The starting design was a 92-residue minibinder directed against an ATP-binding protein from Candidatus Woesearchaeota, of which the target sequence may represent a single domain.

Target sequence: METLHQKSPSKMEIFTAIQVCYELNEDNRKREFAGLIGAMKRLRLTKGIILTYDQEDELKIGGKPVVIKPVWKWLVECSHNQ

Starting design: QLSLAEQLVELFSDSLKSKALSMEITQLGPNQYRLRARFRDPDTGTIYNVDIHISGRDDGLADVSIHFRTDDGDEAEDFEFSFNIIAPTPLQ

Predicted starting complex, target first:
Amino acid sequence: METLHQKSPSKMEIFTAIQVCYELNEDNRKREFAGLIGAMKRLRLTKGIILTYDQEDELKIGGKPVVIKPVWKWLVECSHNQ
Amino acid sequence: QLSLAEQLVELFSDSLKSKALSMEITQLGPNQYRLRARFRDPDTGTIYNVDIHISGRDDGLADVSIHFRTDDGDEAEDFEFSFNIIAPTPLQ
Repeated sequence: METLHQKSPSKMEIFTAIQVCYELNEDNRKREFAGLIGAMKRLRLTKGIILTYDQEDELKIGGKPVVIKPVWKWLVECSHNQ
Repeated sequence: QLSLAEQLVELFSDSLKSKALSMEITQLGPNQYRLRARFRDPDTGTIYNVDIHISGRDDGLADVSIHFRTDDGDEAEDFEFSFNIIAPTPLQ
């Protein structure tokens, strides 16, 4: 599993593991976080994002920053960054 | 049961639909989808056109590419991402 190239060299997504999950809840939260952390370790990435339908949060898991963000907001922020 | 590509289309379209000025989903082939949307940046007011291609792979993963441009066609940069992360990740 890996995050692939951006066409623009200034993009931060190369350094960020991206997980998708429609809704985080008490039943799946640990599993989704473990999956993301595993991907970050394997790919040597220091940041993680979980894209969701409408949930938003910022936290640290194992000392690494993880952002939970709705897809629409992530897309808006991507358009801002260039 | 939906494939990963179908799940990504559903997630992206559902999250965007209340915020987008317009949105169109086209199936380009088996496990291949295009989502086009126009949205307004709430901070700057700029209207962006986003073009998302989602391709399901035989191994169950999906590739996603995303391209942005402004309505005026100026100053937007193209972003391209490929995701190999299966979502959700139900088994540990």

All structures and binding outcomes described here were computed from predicted complexes, not measured.

The binder met the target with its first helix and several strands. Along the helix, Leu8, Leu11 and Phe12 covered a largely hydrophobic surface that included target Val20, Tyr22, Val71 and Trp74. Binder Asp14 and Ser15 supplied hydrogen bonds, while Leu16 and Lys19 lay against target Trp72. From the strands, Phe39, Tyr48, Ile66, Phe68, Phe79 and Phe81 lined the target helix running from Val71 to His80. Each step introduced one or more substitutions into the current lead, the best design up to that point, and was judged against it. Substituted positions always belong to the binder.

## Step 1: positions 14, 39, 48 and 68

Asp14Ile, Phe39Asn, Tyr48Thr and Phe68Leu were together predicted to be severely damaging, and the complex could not be modelled reliably. Asp14 had hydrogen-bonded to target Tyr22, while the three aromatic strand residues had covered the target helix from Leu75 to Ser79. Losing polar anchoring and broad ring surfaces at once probably left too little to hold the binder, although no single substitution could be blamed.

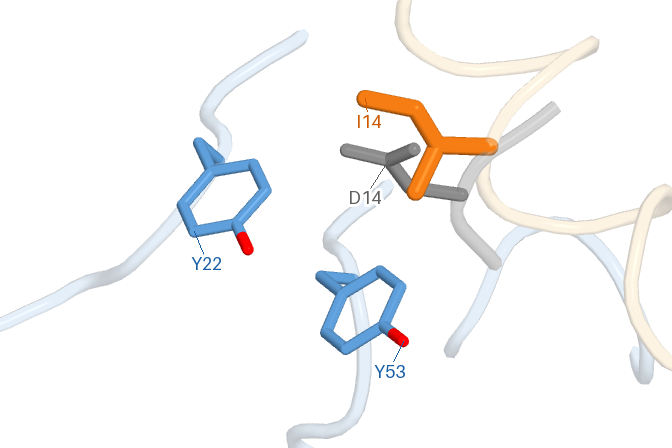
Asp14Ile beside target Tyr22 and Tyr53, with the old side chain in gray, the new one in orange and target residues in blue. These views use one predicted model apiece and draw its polar contacts as dashes; the discussion ignores those that don't recur across predictions.

## Step 2: position 14

For Asp14Ile alone, the predicted effect was negative. Isoleucine still rested against target Tyr22 but could not hydrogen-bond to it, and contact with Tyr53 disappeared. The binder shifted, gaining a hydrogen bond from Tyr48 to target His80 while Asp41 and Asp43 lost their packing against that histidine. The aspartate may have helped to position the helix.

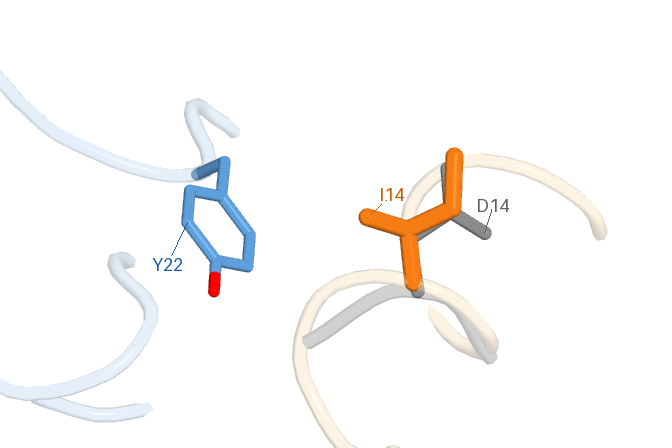
Asp14Ile near target Tyr22, with the old binder laid onto the new pose.

## Step 3: positions 12, 79, 84 and 85

The combination of Phe12Trp, Phe79Gln, Asn84Tyr and Ile85Thr was predicted to be damaging. In an altered pose, the tryptophan kept contact with target Val71 and Trp74 and also reached Leu51. On the fifth strand, however, Gln79 only grazed target Cys78, against which the phenylalanine had packed. Tyr84 gave up the contact with target Met1 and, like Thr85, merely brushed Ile18. These losses may have outweighed any gain from the larger ring.

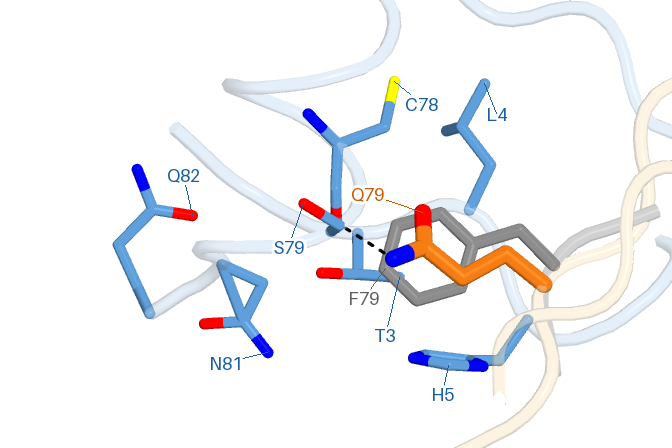
Phe79Gln with nearby target residues, including Cys78, Ser79, Asn81 and Gln82.

## Step 4: position 12

Phe12Tyr had a strongly negative predicted effect, leaving no dependable binding arrangement. The phenylalanine had sat against target Val71 and Trp74, and tyrosine differs from it only by a hydroxyl group. That group was probably hard to accommodate among nonpolar neighbours, where it could shed water without finding a hydrogen-bond partner.

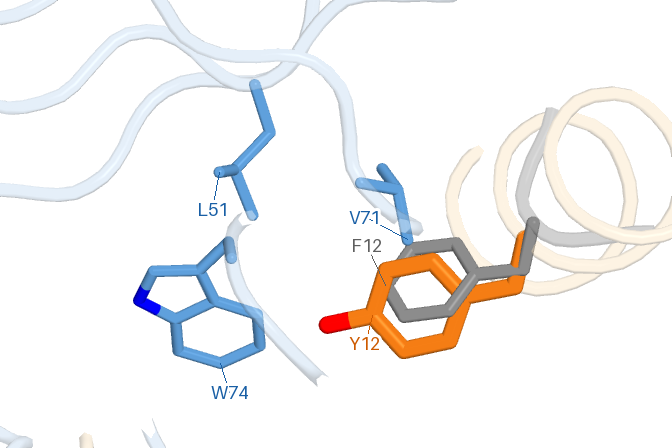
Phe12Tyr among target Leu51, Val71 and Trp74.

## Step 5: positions 11, 68, 87 and 91

Leu11Met, Phe68Asn, Ala87Ile and Leu91Asp were jointly predicted to be damaging. Leu11 had reached target Val20, Tyr22, Thr52, Tyr53 and Val71, whereas methionine retained only Val20. Asn68 hydrogen-bonded to target Ser79 but surrendered the ring's packing along Leu75 to Ser79. The two loop positions had little or no contact before or after. The binder moved, and its Asp14 and Ser15 lost hydrogen bonds to target Tyr22 and Tyr53, suggesting a loosened helix.

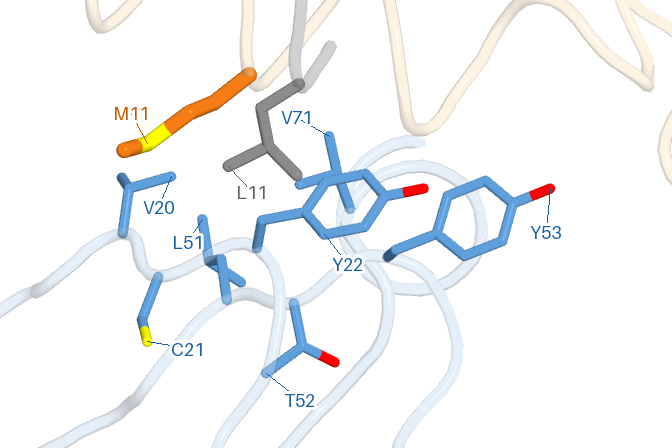
Leu11Met with target Val20, Cys21, Tyr22, Leu51, Thr52, Tyr53 and Val71.

## Step 6: position 15

Ser15Val was predicted to be highly damaging, and no trustworthy pose emerged. This helix serine had hydrogen-bonded to the backbone of target Tyr53, Val71 and Trp72. Valine has no hydroxyl and branches close to the main chain, so it probably both removed those bonds and crowded a tight site.

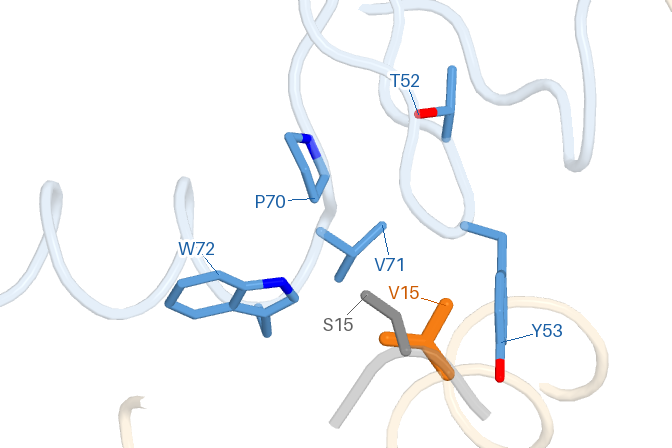
Ser15Val beside target Thr52, Tyr53, Pro70, Val71 and Trp72.

## Step 7: position 80

Glu80Arg was predicted to be advantageous, and the variant became the current lead. The glutamate, on the fifth strand, had lain against target Lys7, while the arginine only skimmed Ser8, Pro9 and Ser10. The pose shifted, and binder Asp43 lost contact with target His80. These contacts did not explain the gain, although reversing a charge on an acidic stretch of the binder may have mattered.

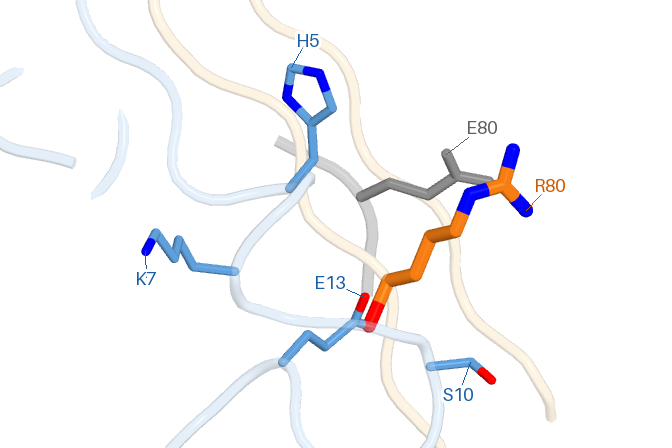
Glu80Arg near target His5, Lys7, Ser10 and Glu13.

## Step 8: position 15

The predicted effect of Ser15Thr on the new lead was strongly negative, with the binder no longer placed reliably. Threonine retains the hydroxyl that had bonded to the target backbone and adds only a methyl group. In this background, the space beside target Tyr53 and Val71 seemed to leave little room for that branch.

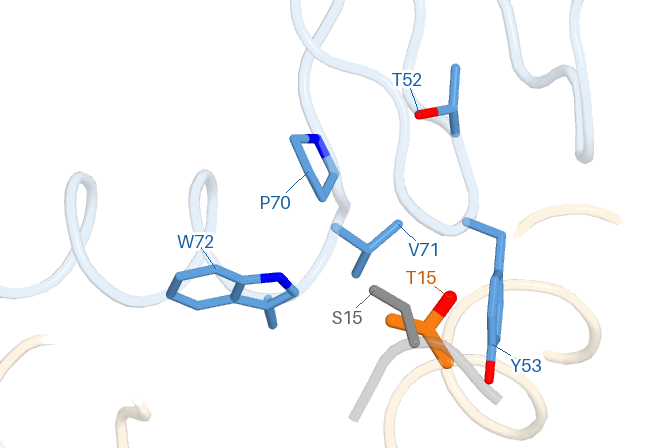
Ser15Thr beside target Thr52, Tyr53, Pro70, Val71 and Trp72.

## Step 9: position 39

Phe39Asp was predicted to be severely damaging and yielded no credible complex. The ring had extended from the second strand to target Val76. A short, charged side chain would remove that hydrophobic contact and be costly to bury, and it might also unsettle the binder's own sheet.

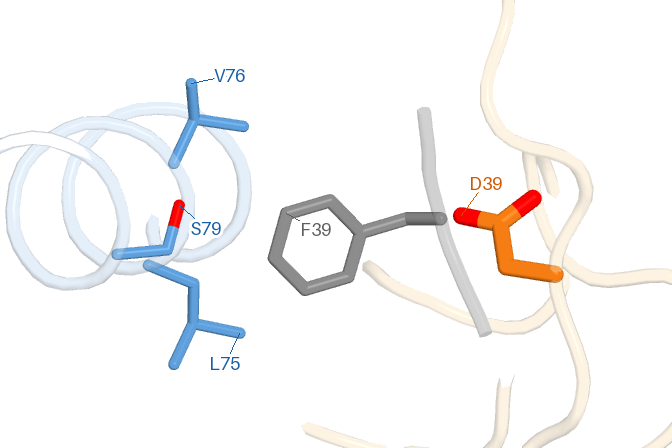
Phe39Asp facing target Leu75, Val76 and Ser79.

## Step 10: positions 8, 19, 78 and 90

Together, Leu8His, Lys19Arg, Asp78Ser and Pro90Ala had a markedly negative predicted effect. His8 and Arg19 kept their predecessors' partners, target Val20 and Trp72 respectively. Ser78 made no lasting contact, and Ala90 only brushed target Arg31. Elsewhere on the helix, Leu11 lost its packing with target Thr52 and Ser15 with Tyr53. A polar histidine may have suited Val20 poorly, but these modest changes did not fully explain so large a decline.

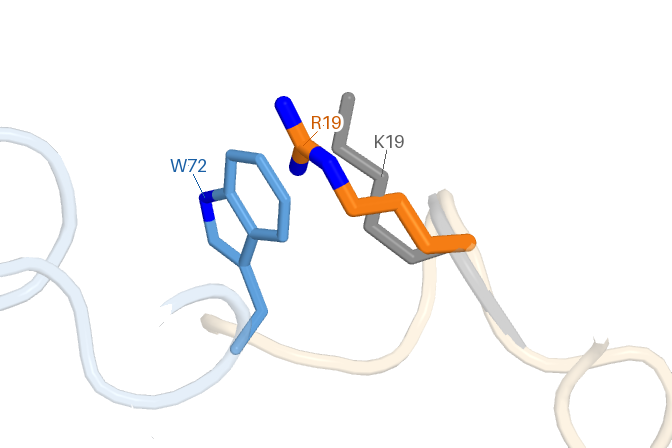
Lys19Arg against target Trp72.

## Step 11: position 8

Leu8Trp was predicted to be very damaging. Tryptophan still met target Val20, and binder Ile86 gained contacts with target Gln19 and Leu36. Further along the helix, however, Leu11 lost target Thr52, and Ser15 lost both its packing and its hydrogen bond with Tyr53. As with histidine, a ring at position 8 may have kept the helix from seating closely.

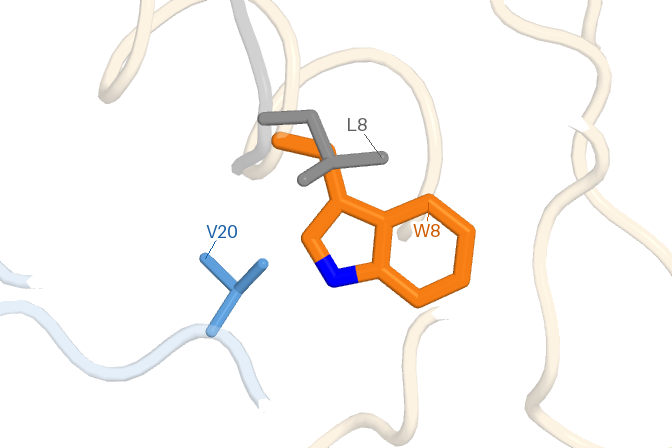
Leu8Trp against target Val20.

## Step 12: position 12

For Phe12Met, the predicted effect was strongly negative. Methionine retained target Val71 but not Trp74, and binder Leu8 came away from target Val20. A new contact between binder Thr89 and target Arg31 evidently did not compensate. Considered alongside the tyrosine result, this suggested that the site preferred a flat, nonpolar ring to a flexible chain.

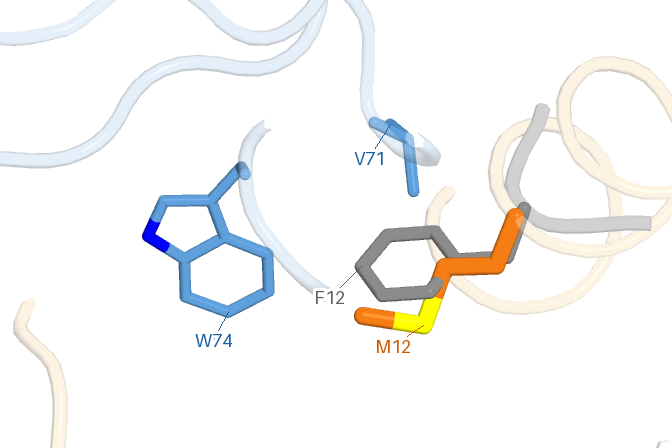
Phe12Met beside target Val71 and Trp74.

## Step 13: position 15

Ser15Val, now introduced into the lead carrying Arg80, was again predicted to be highly damaging. As before, no reliable pose was found. The distant arginine apparently did nothing to help the site accept a branched side chain unable to bond to the target backbone.

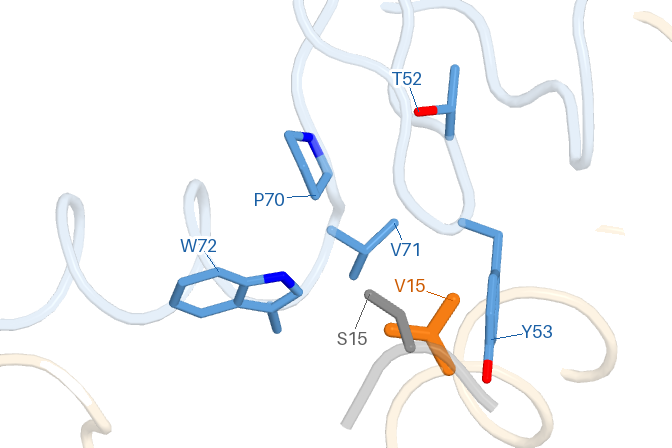
Ser15Val with target Thr52, Tyr53, Pro70, Val71 and Trp72.

## Step 14: positions 10, 15, 76 and 77

Glu10Met, Ser15Met, Ala76Val and Glu77Leu gave a large negative predicted effect. Met15 lacked the serine's hydrogen bonds and instead spread over target Val20, Tyr22, Thr52, Tyr53 and Val71, the surface that Leu11 had occupied. In the shifted pose, Leu11 lost Tyr22, Thr52 and Tyr53, so the methionine appeared to displace its neighbour. Binder Ser18 gained a hydrogen bond to target Tyr53, while the other substituted positions made faint contacts at most.

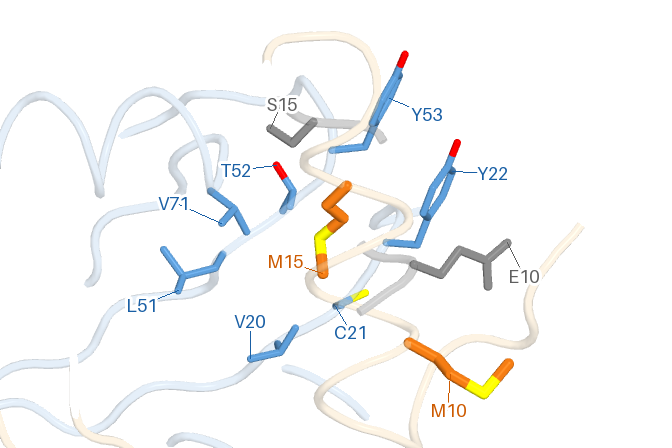
Ser15Met and Glu10Met with target residues including Val20, Tyr22, Thr52, Tyr53 and Val71.

## Step 15: position 15

Ser15Arg was predicted to be severely damaging, and the model settled on no dependable arrangement. Arginine can donate hydrogen bonds, but its long, charged side chain was probably far too large for the space where serine had met the backbone of target Tyr53, Val71 and Trp72.

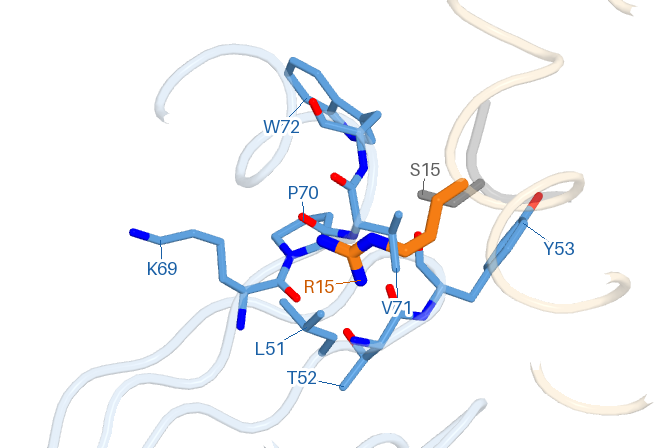
Ser15Arg laid onto the earlier design's pose, among target residues including Tyr53, Lys69, Val71 and Trp72.

## Step 16: positions 11, 15, 74 and 79

Leu11Phe, Ser15Thr, Asp74Gly and Phe79Arg together had a positive predicted effect, and this variant became the current lead. Phe11 kept target Val20, Tyr22, Thr52 and Val71, released Tyr53, and added Cys21 and Leu51. Thr15 nestled against target Tyr22, Tyr53 and Val71 without the serine's backbone hydrogen bonds. Arg79 hydrogen-bonded to target Asn81 and the backbone of Cys78, whereas Phe79 in the preceding lead had only grazed Gln82. Position 74 stayed clear of the target.

The pose shifted, bringing binder Leu16, Phe39 and Tyr48 against target Val71, Leu75 and Val76, respectively. This reseating may explain why threonine, so damaging alone, was accommodated here, but none of the substitutions could be credited individually.

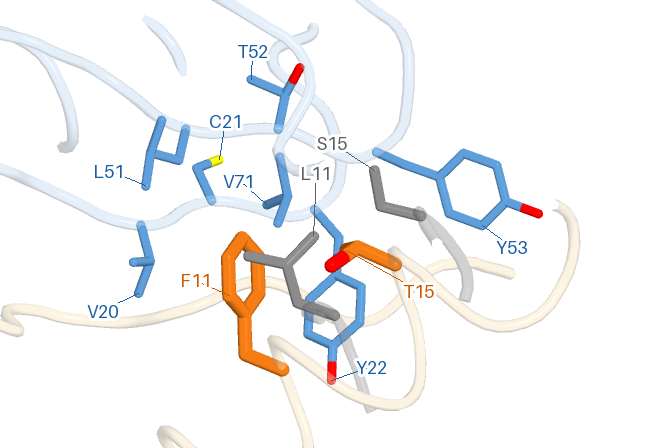
Leu11Phe and Ser15Thr with target Val20, Cys21, Tyr22, Leu51, Thr52, Tyr53 and Val71.

## The resulting design

The best design overall carried Glu80Arg from step 7 and Leu11Phe, Ser15Thr, Asp74Gly and Phe79Arg from step 16. Its interface was modelled with confidence, and its predicted binding was far better than that of the starting design.

Final design: QLSLAEQLVEFFSDTLKSKALSMEITQLGPNQYRLRARFRDPDTGTIYNVDIHISGRDDGLADVSIHFRTDDGGEAEDRRFSFNIIAPTPLQ

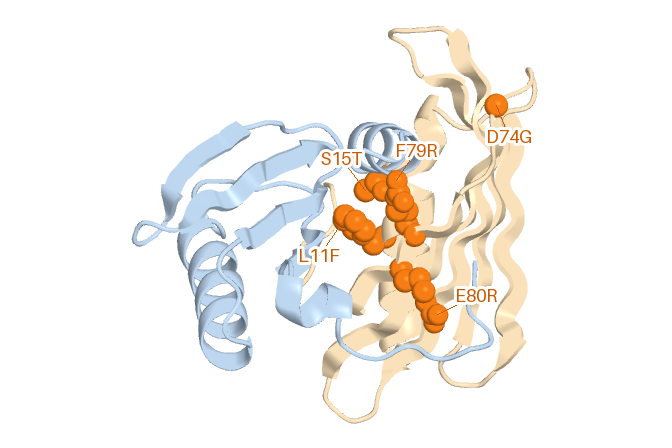
The whole final complex, with the target in pale blue, the binder in pale orange and side chains that differ from the start as orange spheres.

The predictions favored a closely seated binder helix over target Val20, Tyr22, Val71 and Trp74. This meant leucine rather than tryptophan at position 8, a broad hydrophobic contact at 11, phenylalanine rather than tyrosine or methionine at 12, and aspartate at 14 to hydrogen-bond with target Tyr22. Position 15 called for a small hydroxyl-bearing residue: serine in the earlier poses, and threonine only alongside other substitutions. Valine and arginine there were strongly disfavored, as was the variant containing methionine.

Along the target helix, the predictions favored keeping binder Phe39 and disfavored aspartate in its place. Tyr48 and Phe68 also remained, although they were never tested singly, and Phe81 and Phe83 helped cover target Ile18 and Trp74. At the rim, arginine was favored at position 80 for reasons the contacts left unclear, and at 79, as part of a combination, it supplied hydrogen bonds to target Cys78 and Asn81. Overall, the predictions favored nonpolar side chains of well-matched shape at the centre and polar ones where partners were available, while disfavoring polar groups on hydrophobic patches and bulk that unseated neighbouring residues.